The target is PTS fructose transporter subunit IIA from an unclassified Erwinia.

Target sequence: MLQFIVATHGPLCQALIESAEMIFGELTGIKAVSLTNEGGIEAFRTEITKKIDDALLNHDGVLVLCDLLSGTPWNVASAHALHPERVGNVAVVAGVNLPLLLLAQEYSEEADPHFVATQLVKQVTEMVIQAMPVIHQTSEDF

Starting nanobody, numbered sequentially: QVQLVETGGGLVQPGGSLRLSCTASGFTFSISIMTWYRQAPGKQRELVAVILTGGTSANYTDSVRGRFTISRDNTKNMVYLQMNSLKPEDTAVYYCNVIFSNSWGQGTQVTVSS

In silico complex, binder last:
């Protein structure tokens, strides 16, 4: 069983959760951590560290879903994921969006956060799609 | 174009069971969130159940939770609704749909009569 943590600049994490709940209803295994201007990096670090530590008491692992590659949420979460004592139990994905968050619900019972991270990244690429005009080929496929 | 064909409705006694089936086409089923709705006479259509793309996560309206089970088969482009412990209040036309679509099938009538 995994704990998911959505970690973003500002309130994006909460907005994503609220939108997913509009579609699916109550989510399971999802927590949010916001980097705010008031709290800055240290408040964020303290909050996400506590959430990761608490989750590892009750879950097989933690998967952190961040907004931007190389942003503060990513950098702080990656320090946990790459720590020798945690590398097997904490994973990080950047580029969270609404489809990715909804996909995460399918994997809440999994034990390996790295397996789930790989699956989410692979699957979400099929859901970010350009609307294409219908191109009328001649239908003679003879 | 989205096409949805519901089957499996019928007349059943209270406490009985039915399994509804939905065949879906005209969209990429395996990456779509699927739903069941129902509409009783004189009522608005209401959401009954929702299932995410992989079929391992589902949610239900409170009145059917524990009695109904939504499932899907992505190899056959089918979604199902197993309805157990049926009550007269479950009498409605049942519709499947892809989430937020305005394209509807004919539905399937479920009648639970004492």
């Amino acid at each position: 069983m995994l704990q998911f943590i959505v970690a973003t600049h500002g309130p994006l994490c909460q907005a994503l959760i609220e939108s997913a709940e509009m579609i699916f209803g109550e989510l399971t295994g999802i927590k949010a951590v916001s980097l705010t201007n008031e709290g800055g990096i240290e408040a964020f670090r303290t909050e996400i560290t506590k959430k990761i530590d608490d989750a590892l008491l009750n879950h097989d692992g933690v998967l952190v879903l961040c907004d931007l590659l190389s942003g503060t949420p990513w950098n702080v979460a990656s320090a946990h994921a790459l720590h020798p004592e945690r590398v097997g139990n904490v994973a990080v994905v950047a580029g969270v969006n609404l489809p990715l968050l909804l996909l995460a619900q399918e994997y809440s019972e999994e034990a390996d956060p790295h397996f789930v991270a790989t699956q989410l990244v692979k699957q979400v690429t099929e859901m970010v799609i350009q609307a294409m005009p219908v191109i009328h080929q001649t239908s003679e496929d003879f | 174009q989205v096409q949805l064909v519901e089957t499996g409705g019928g007349l059943v006694q209270p406490g009985g069971s039915l399994r509804l089936s939905c065949t879906a086409s005209g969209f990429t089923f395996s990456i779509s969130i699927m739903t069941w709705y129902r509409q009783a006479p004189g009522k608005q259509r209401e959401l009954v159940a929702v299932i995410l793309t992989g079929g391992t996560s589902a949610n239900y309206t409170d009145s059917v939770r524990g009695r109904f089970t939504i499932s899907r088969d992505n190899t056959k482009n089918m979604v199902y609704l197993q309805m157990n412990s049926l009550k007269p209040e479950d009498t409605a036309v049942y519709y499947c749909n892809v989430i937020f679509s305005n394209s509807w099938g004919q539905g399937t009538q479920v009648t639970v009569s004492s």

Every structure and outcome here is a computed prediction, not a measurement.

Consider first V50→S with F100→I, which is predicted to worsen binding greatly. In the starting binder, V50 of CDR2 rests against target F24, and F100 of CDR3 against target I23. Both mutations remove nonpolar surface, a plausible cost, but the variant cannot be placed reliably.

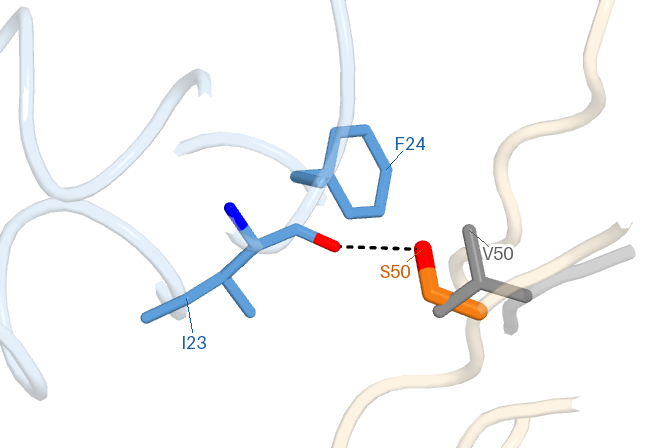
V50→S near target I23 and F24, with the old side chain gray, the new one orange and target residues blue. Here and below, any dashes link polar atoms that lie close in one sampled model; the text follows the consensus of the predictions, so the two can differ.

Were the binder to take on T53→K and S57→F in CDR2, the predicted result would be a large loss of binding. T53 hydrogen-bonds through its backbone to target E106, while S57 touches target F24 and bonds to the backbone of target Q105. The variant's position is too uncertain to show what the larger side chains do.

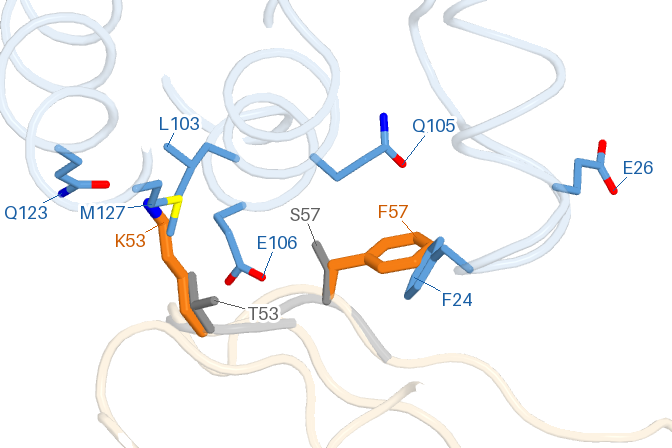
T53→K and S57→F, overlaid on the earlier pose near target F24, Q105 and E106.

It seems from the prediction that the G54→P, N59→Q variant binds far less strongly than the starting design, and it has no dependable pose. Proline lacks an amide hydrogen, which could cost the backbone bond from G54 to target E106. Glutamine may be too long to keep N59's bond to the backbone of target F24.

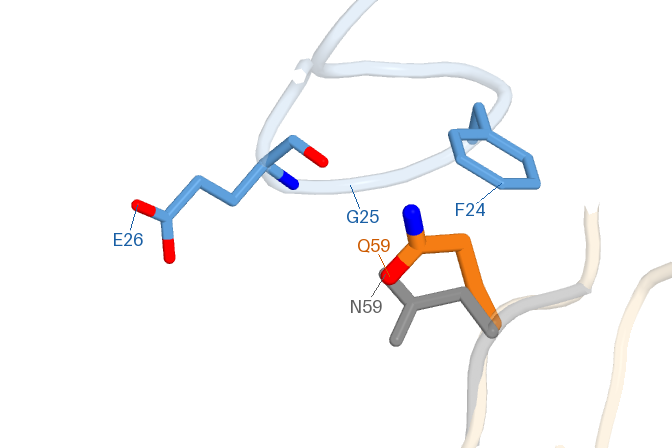
N59→Q, overlaid on the earlier pose near target F24, G25 and E26.

Applied to the starting design, I31→L with T53→Y favors predicted binding. In CDR1, L31 meets target E126 and M127 just as isoleucine did. Y53 keeps the backbone bond to target E106 and adds packing against target L102, L103 and M127. Covering this hydrophobic, helical patch is the likely benefit, though the mutations are not tested separately. This variant becomes the working design.

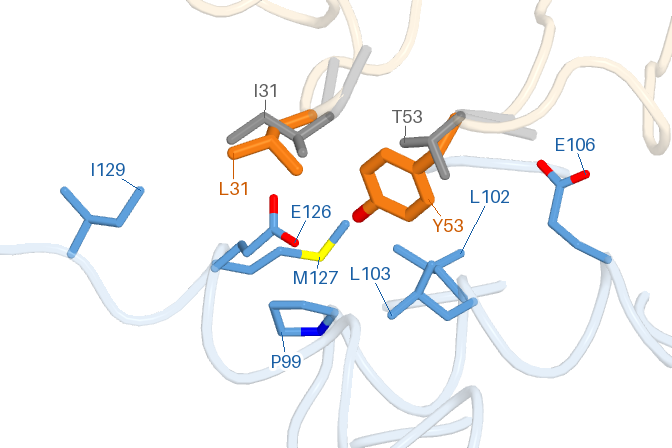
I31→L and T53→Y near target L102, L103, E126 and M127.

Predicted binding strength for the G54→L variant seems higher than for the working design. The backbone bond to target E106 survives, and leucine now lies against target E106 and Y107, surface that glycine has no side chain to cover. This lone mutation earns the credit and is carried forward.

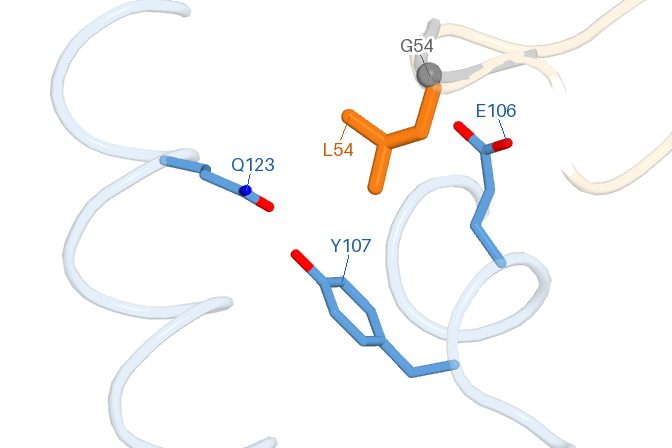
G54→L near target E106 and Y107.

Consider L52→E with F100→I, which tends to worsen predicted binding sharply. Binder L52 nestles among target F24, L102, Q105 and E106, so a glutamate would probably bury a negative charge beside another. The ring that meets target I23 is also gone, and no trustworthy complex emerges to separate these effects.

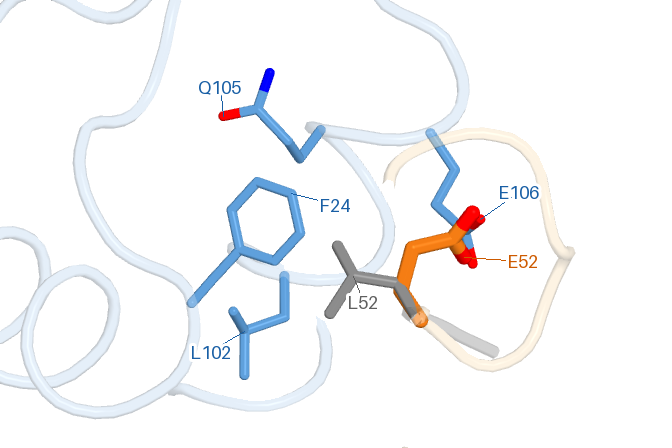
L52→E, overlaid on the earlier pose near target F24, L102 and E106.

Were the working design to take on I33→M and Y53→T, the expected result would be a loss of binding. In CDR1, M33 settles against target I23 and L102, which isoleucine only grazes. T53 adds a hydrogen bond to target E106 and still reaches M127, but gives up L102 and L103. The gains apparently fail to repay the loss of the ring.

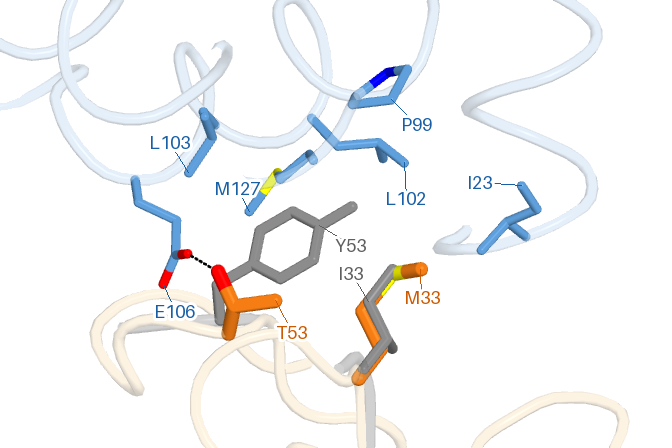
I33→M and Y53→T near target I23, L102, L103 and M127.

It seems that the V50→M, G55→A variant binds less strongly in the model than the working design. M50 reaches target I23 as well as F24, and A55 keeps its backbone bond to target E106. However, binder L52 loses target L102 and binder I99 loses target I23, suggesting that the added bulk displaces neighbors.

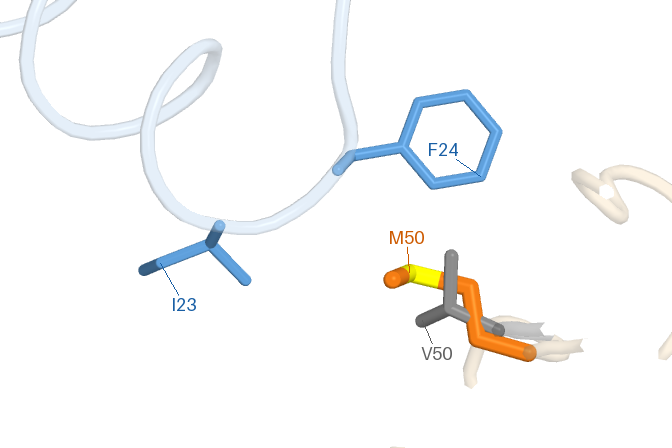
V50→M near target I23 and F24.

Applied to the working design, Y53→L with L54→W strongly disfavors predicted binding. Leucine may cover target L102, L103 and M127 less well than tyrosine, and tryptophan may not fit beside target E106 and Y107. Without a reliable pose, both remain guesses.

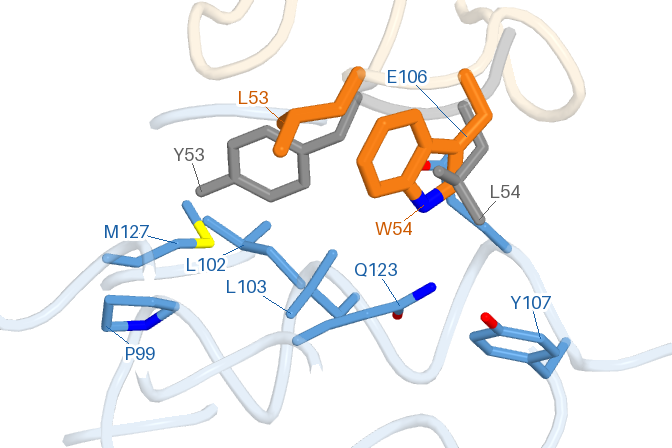
Y53→L and L54→W near target L102, L103, E106 and Y107.

Predicted binding strength for the Y53→T, L54→S variant seems far lower than for the working design. The binder cannot be positioned with any certainty. Small polar groups replace the side chains that cover target L102, L103 and Y107, so lost packing is a reasonable explanation.

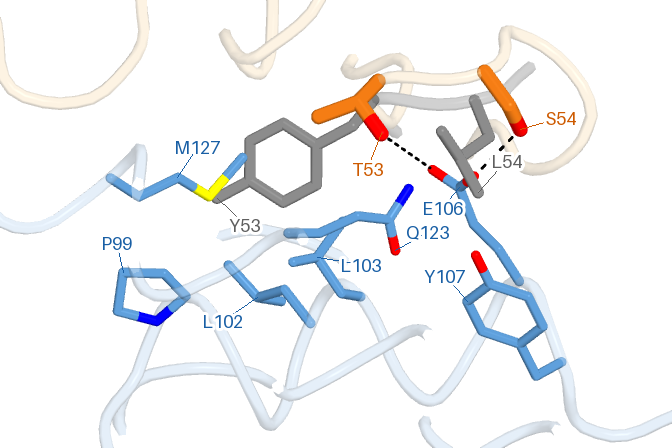
Y53→T and L54→S near target L102, L103 and Y107.

Consider A58→V with N59→V in CDR2, which is expected to worsen binding greatly. Residue 58 only brushes target F24 in either form. V59 still touches F24 but cannot bond to its backbone as asparagine does. Binder V50 also loses F24, and binder L52 loses target L102 and Q105, as though the loop had slipped without that anchor.

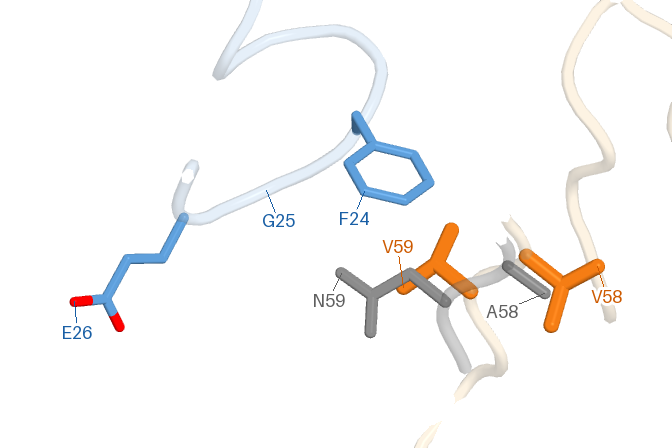
A58→V and N59→V near target F24, G25 and E26.

Were the working design to take on L54→S and F100→Y, the computed result would be a loss of binding. S54 gains a hydrogen bond to target E106 but no longer packs against E106 or Y107, and Y100 scarcely reaches target I23. Binder T56 also loses its bond to the E106 backbone. Again, a new polar contact does not appear to offset the losses.

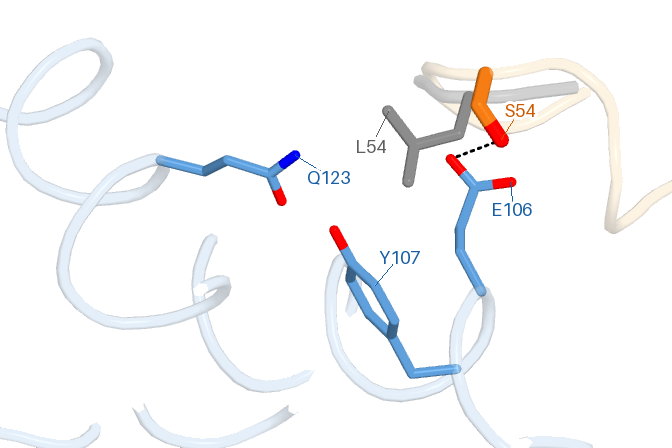
L54→S near target E106 and Y107.

It seems that the Y53→R, S57→K variant binds about as strongly in the model as the working design. R53 leaves target L102 and M127 but keeps L103, hydrogen-bonds to Q123 and forms a salt bridge with E126. K57 trades a bond to the target's Q105 backbone for one to S108. Binder L54 and T56 gain packing while L31 and L52 lose some. The exchanges appear to cancel, and the working design stays.

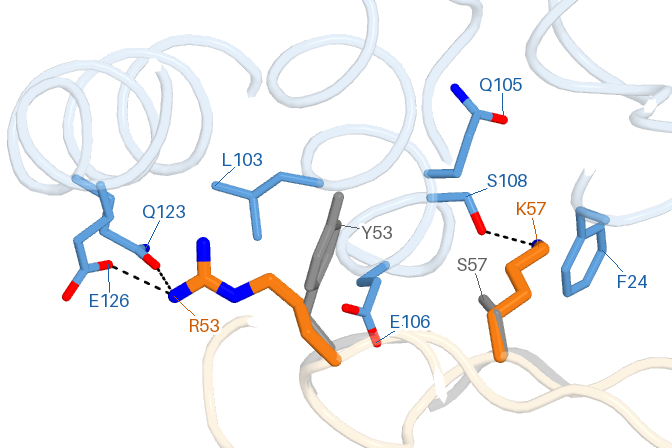
Y53→R and S57→K near target S108, Q123 and E126.

Applied to the working design, Y53→M with S57→Y disfavors predicted binding. Methionine touches the same target residues as tyrosine, though perhaps less snugly. Y57 leans on target F24 and Q105 but forfeits serine's hydrogen bond. Binder L31 loses target M127 and binder L52 loses target Q105, which may add to the cost.

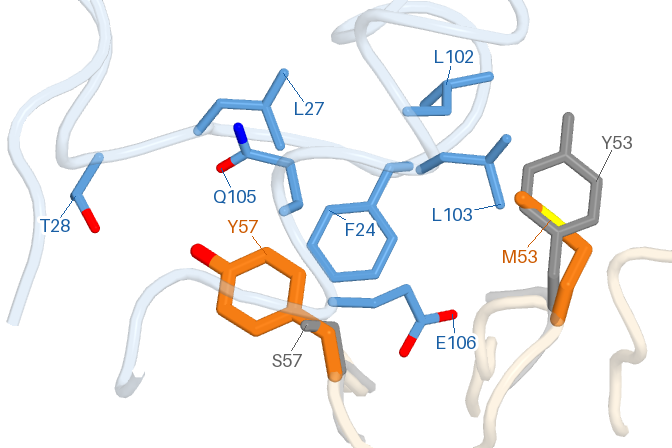
Y53→M and S57→Y near target F24, L102, L103 and Q105.

Predicted binding strength for the T56→S, A58→T variant seems level with the working design. S56 preserves threonine's hydrogen bonds to target E106, suggesting that the hydroxyl matters more than the methyl group. T58, like alanine, merely skims target F24. Neither mutation is kept.

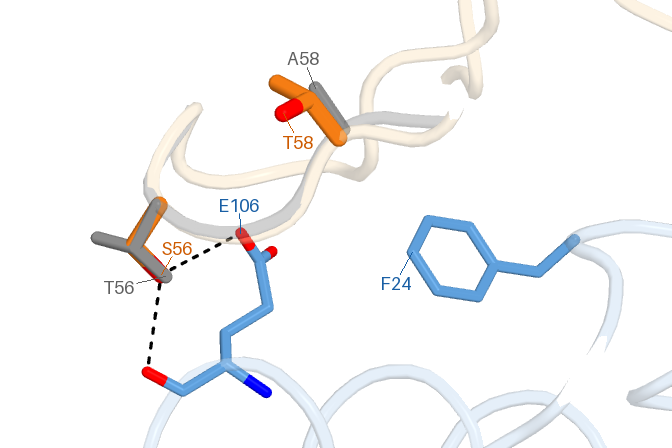
T56→S and A58→T near target F24 and E106.

Consider L52→R with G55→D, which tends to worsen predicted binding severely and leaves the pose unresolved. Arginine puts a long, charged group where leucine meets target F24 and L102. Aspartate could be repelled by target E106, to which the backbone of binder G55 bonds.

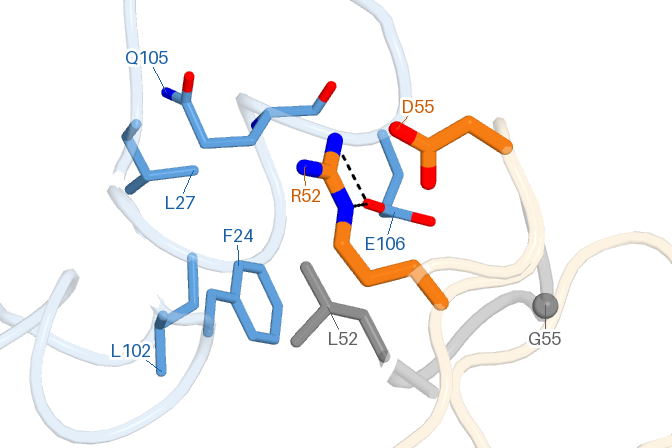
L52→R and G55→D near target F24, L102 and E106.

Were the working design to take on Y53→W and S57→A, the predicted result would be an improvement in binding. Tryptophan keeps tyrosine's contacts and extends to target P99. A57 loses the bond to the target's Q105 backbone, but fits against F24, Q105 and E106 and bonds to E106 through its own backbone. Either gain could outweigh binder L31 losing target E126 and binder L52 losing target Q105. Both mutations are carried forward.

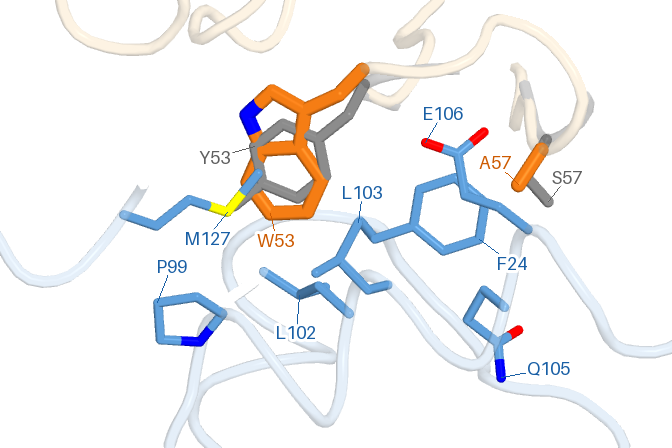
Y53→W and S57→A near target F24, P99, L102 and E106.

It seems that the L52→F, T56→I variant binds far less strongly in the model than the working design. F52 touches the same target residues as leucine, but binder V50 loses target F24, perhaps through crowding. I56 keeps its backbone bond and packing with target E106 but, lacking a hydroxyl, loses the other hydrogen bonds to that residue.

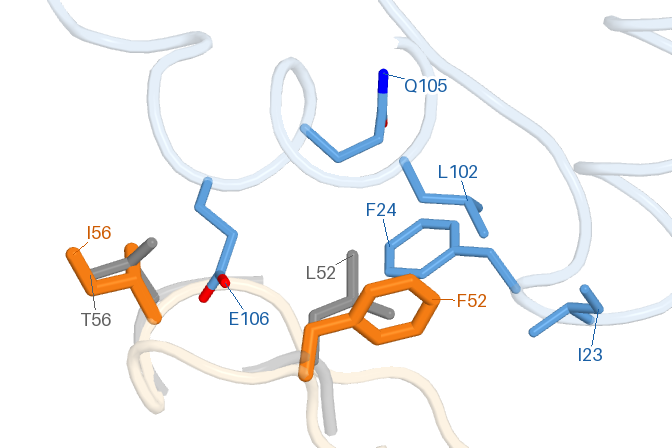
L52→F and T56→I near target F24, L102 and E106.

The best design overall carries I31→L, T53→W, G54→L and S57→A. It is predicted to bind far better than the start, with moderate confidence in its modelled interface.

Final sequence: QVQLVETGGGLVQPGGSLRLSCTASGFTFSLSIMTWYRQAPGKQRELVAVILWLGTAANYTDSVRGRFTISRDNTKNMVYLQMNSLKPEDTAVYYCNVIFSNSWGQGTQVTVSS

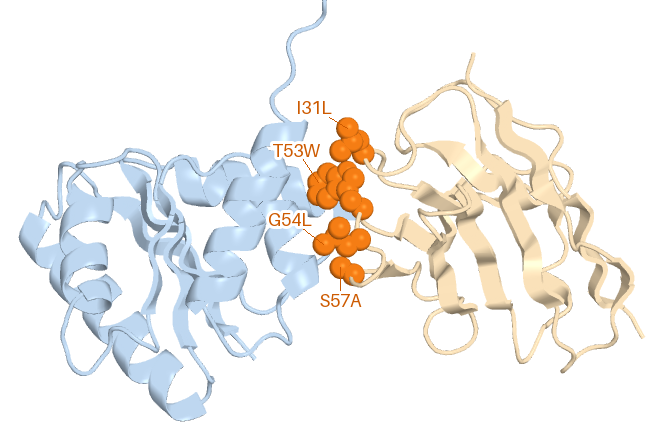
The final complex, with the target pale blue, the binder pale orange and side chains changed from the start as orange spheres.

The predictions favor a binder whose CDR2 surrounds target E106 with backbone hydrogen bonds from positions 53 to 57 and a hydroxyl, from threonine or serine, at 56. They favor a large aromatic at 53 over target P99, L102, L103 and M127, with leucine at 31 also meeting M127. Leucine at 54, against target E106 and Y107, is the one gain shown in isolation. Target F24 appears best served by binder V50, L52, a small residue at 57 and the hydrogen-bonding N59, while binder I99 and F100 cover target I23.

Since the unfavorable mutations all come in pairs, the warnings are less certain. The predictions argue against charge or a ring at 52, aromatics at 57, proline at 54, and replacing G55 or F100. They also discourage removing the hydrogen-bonding groups at 56 and 59, or trading the packing at 53 and 54 for small polar side chains.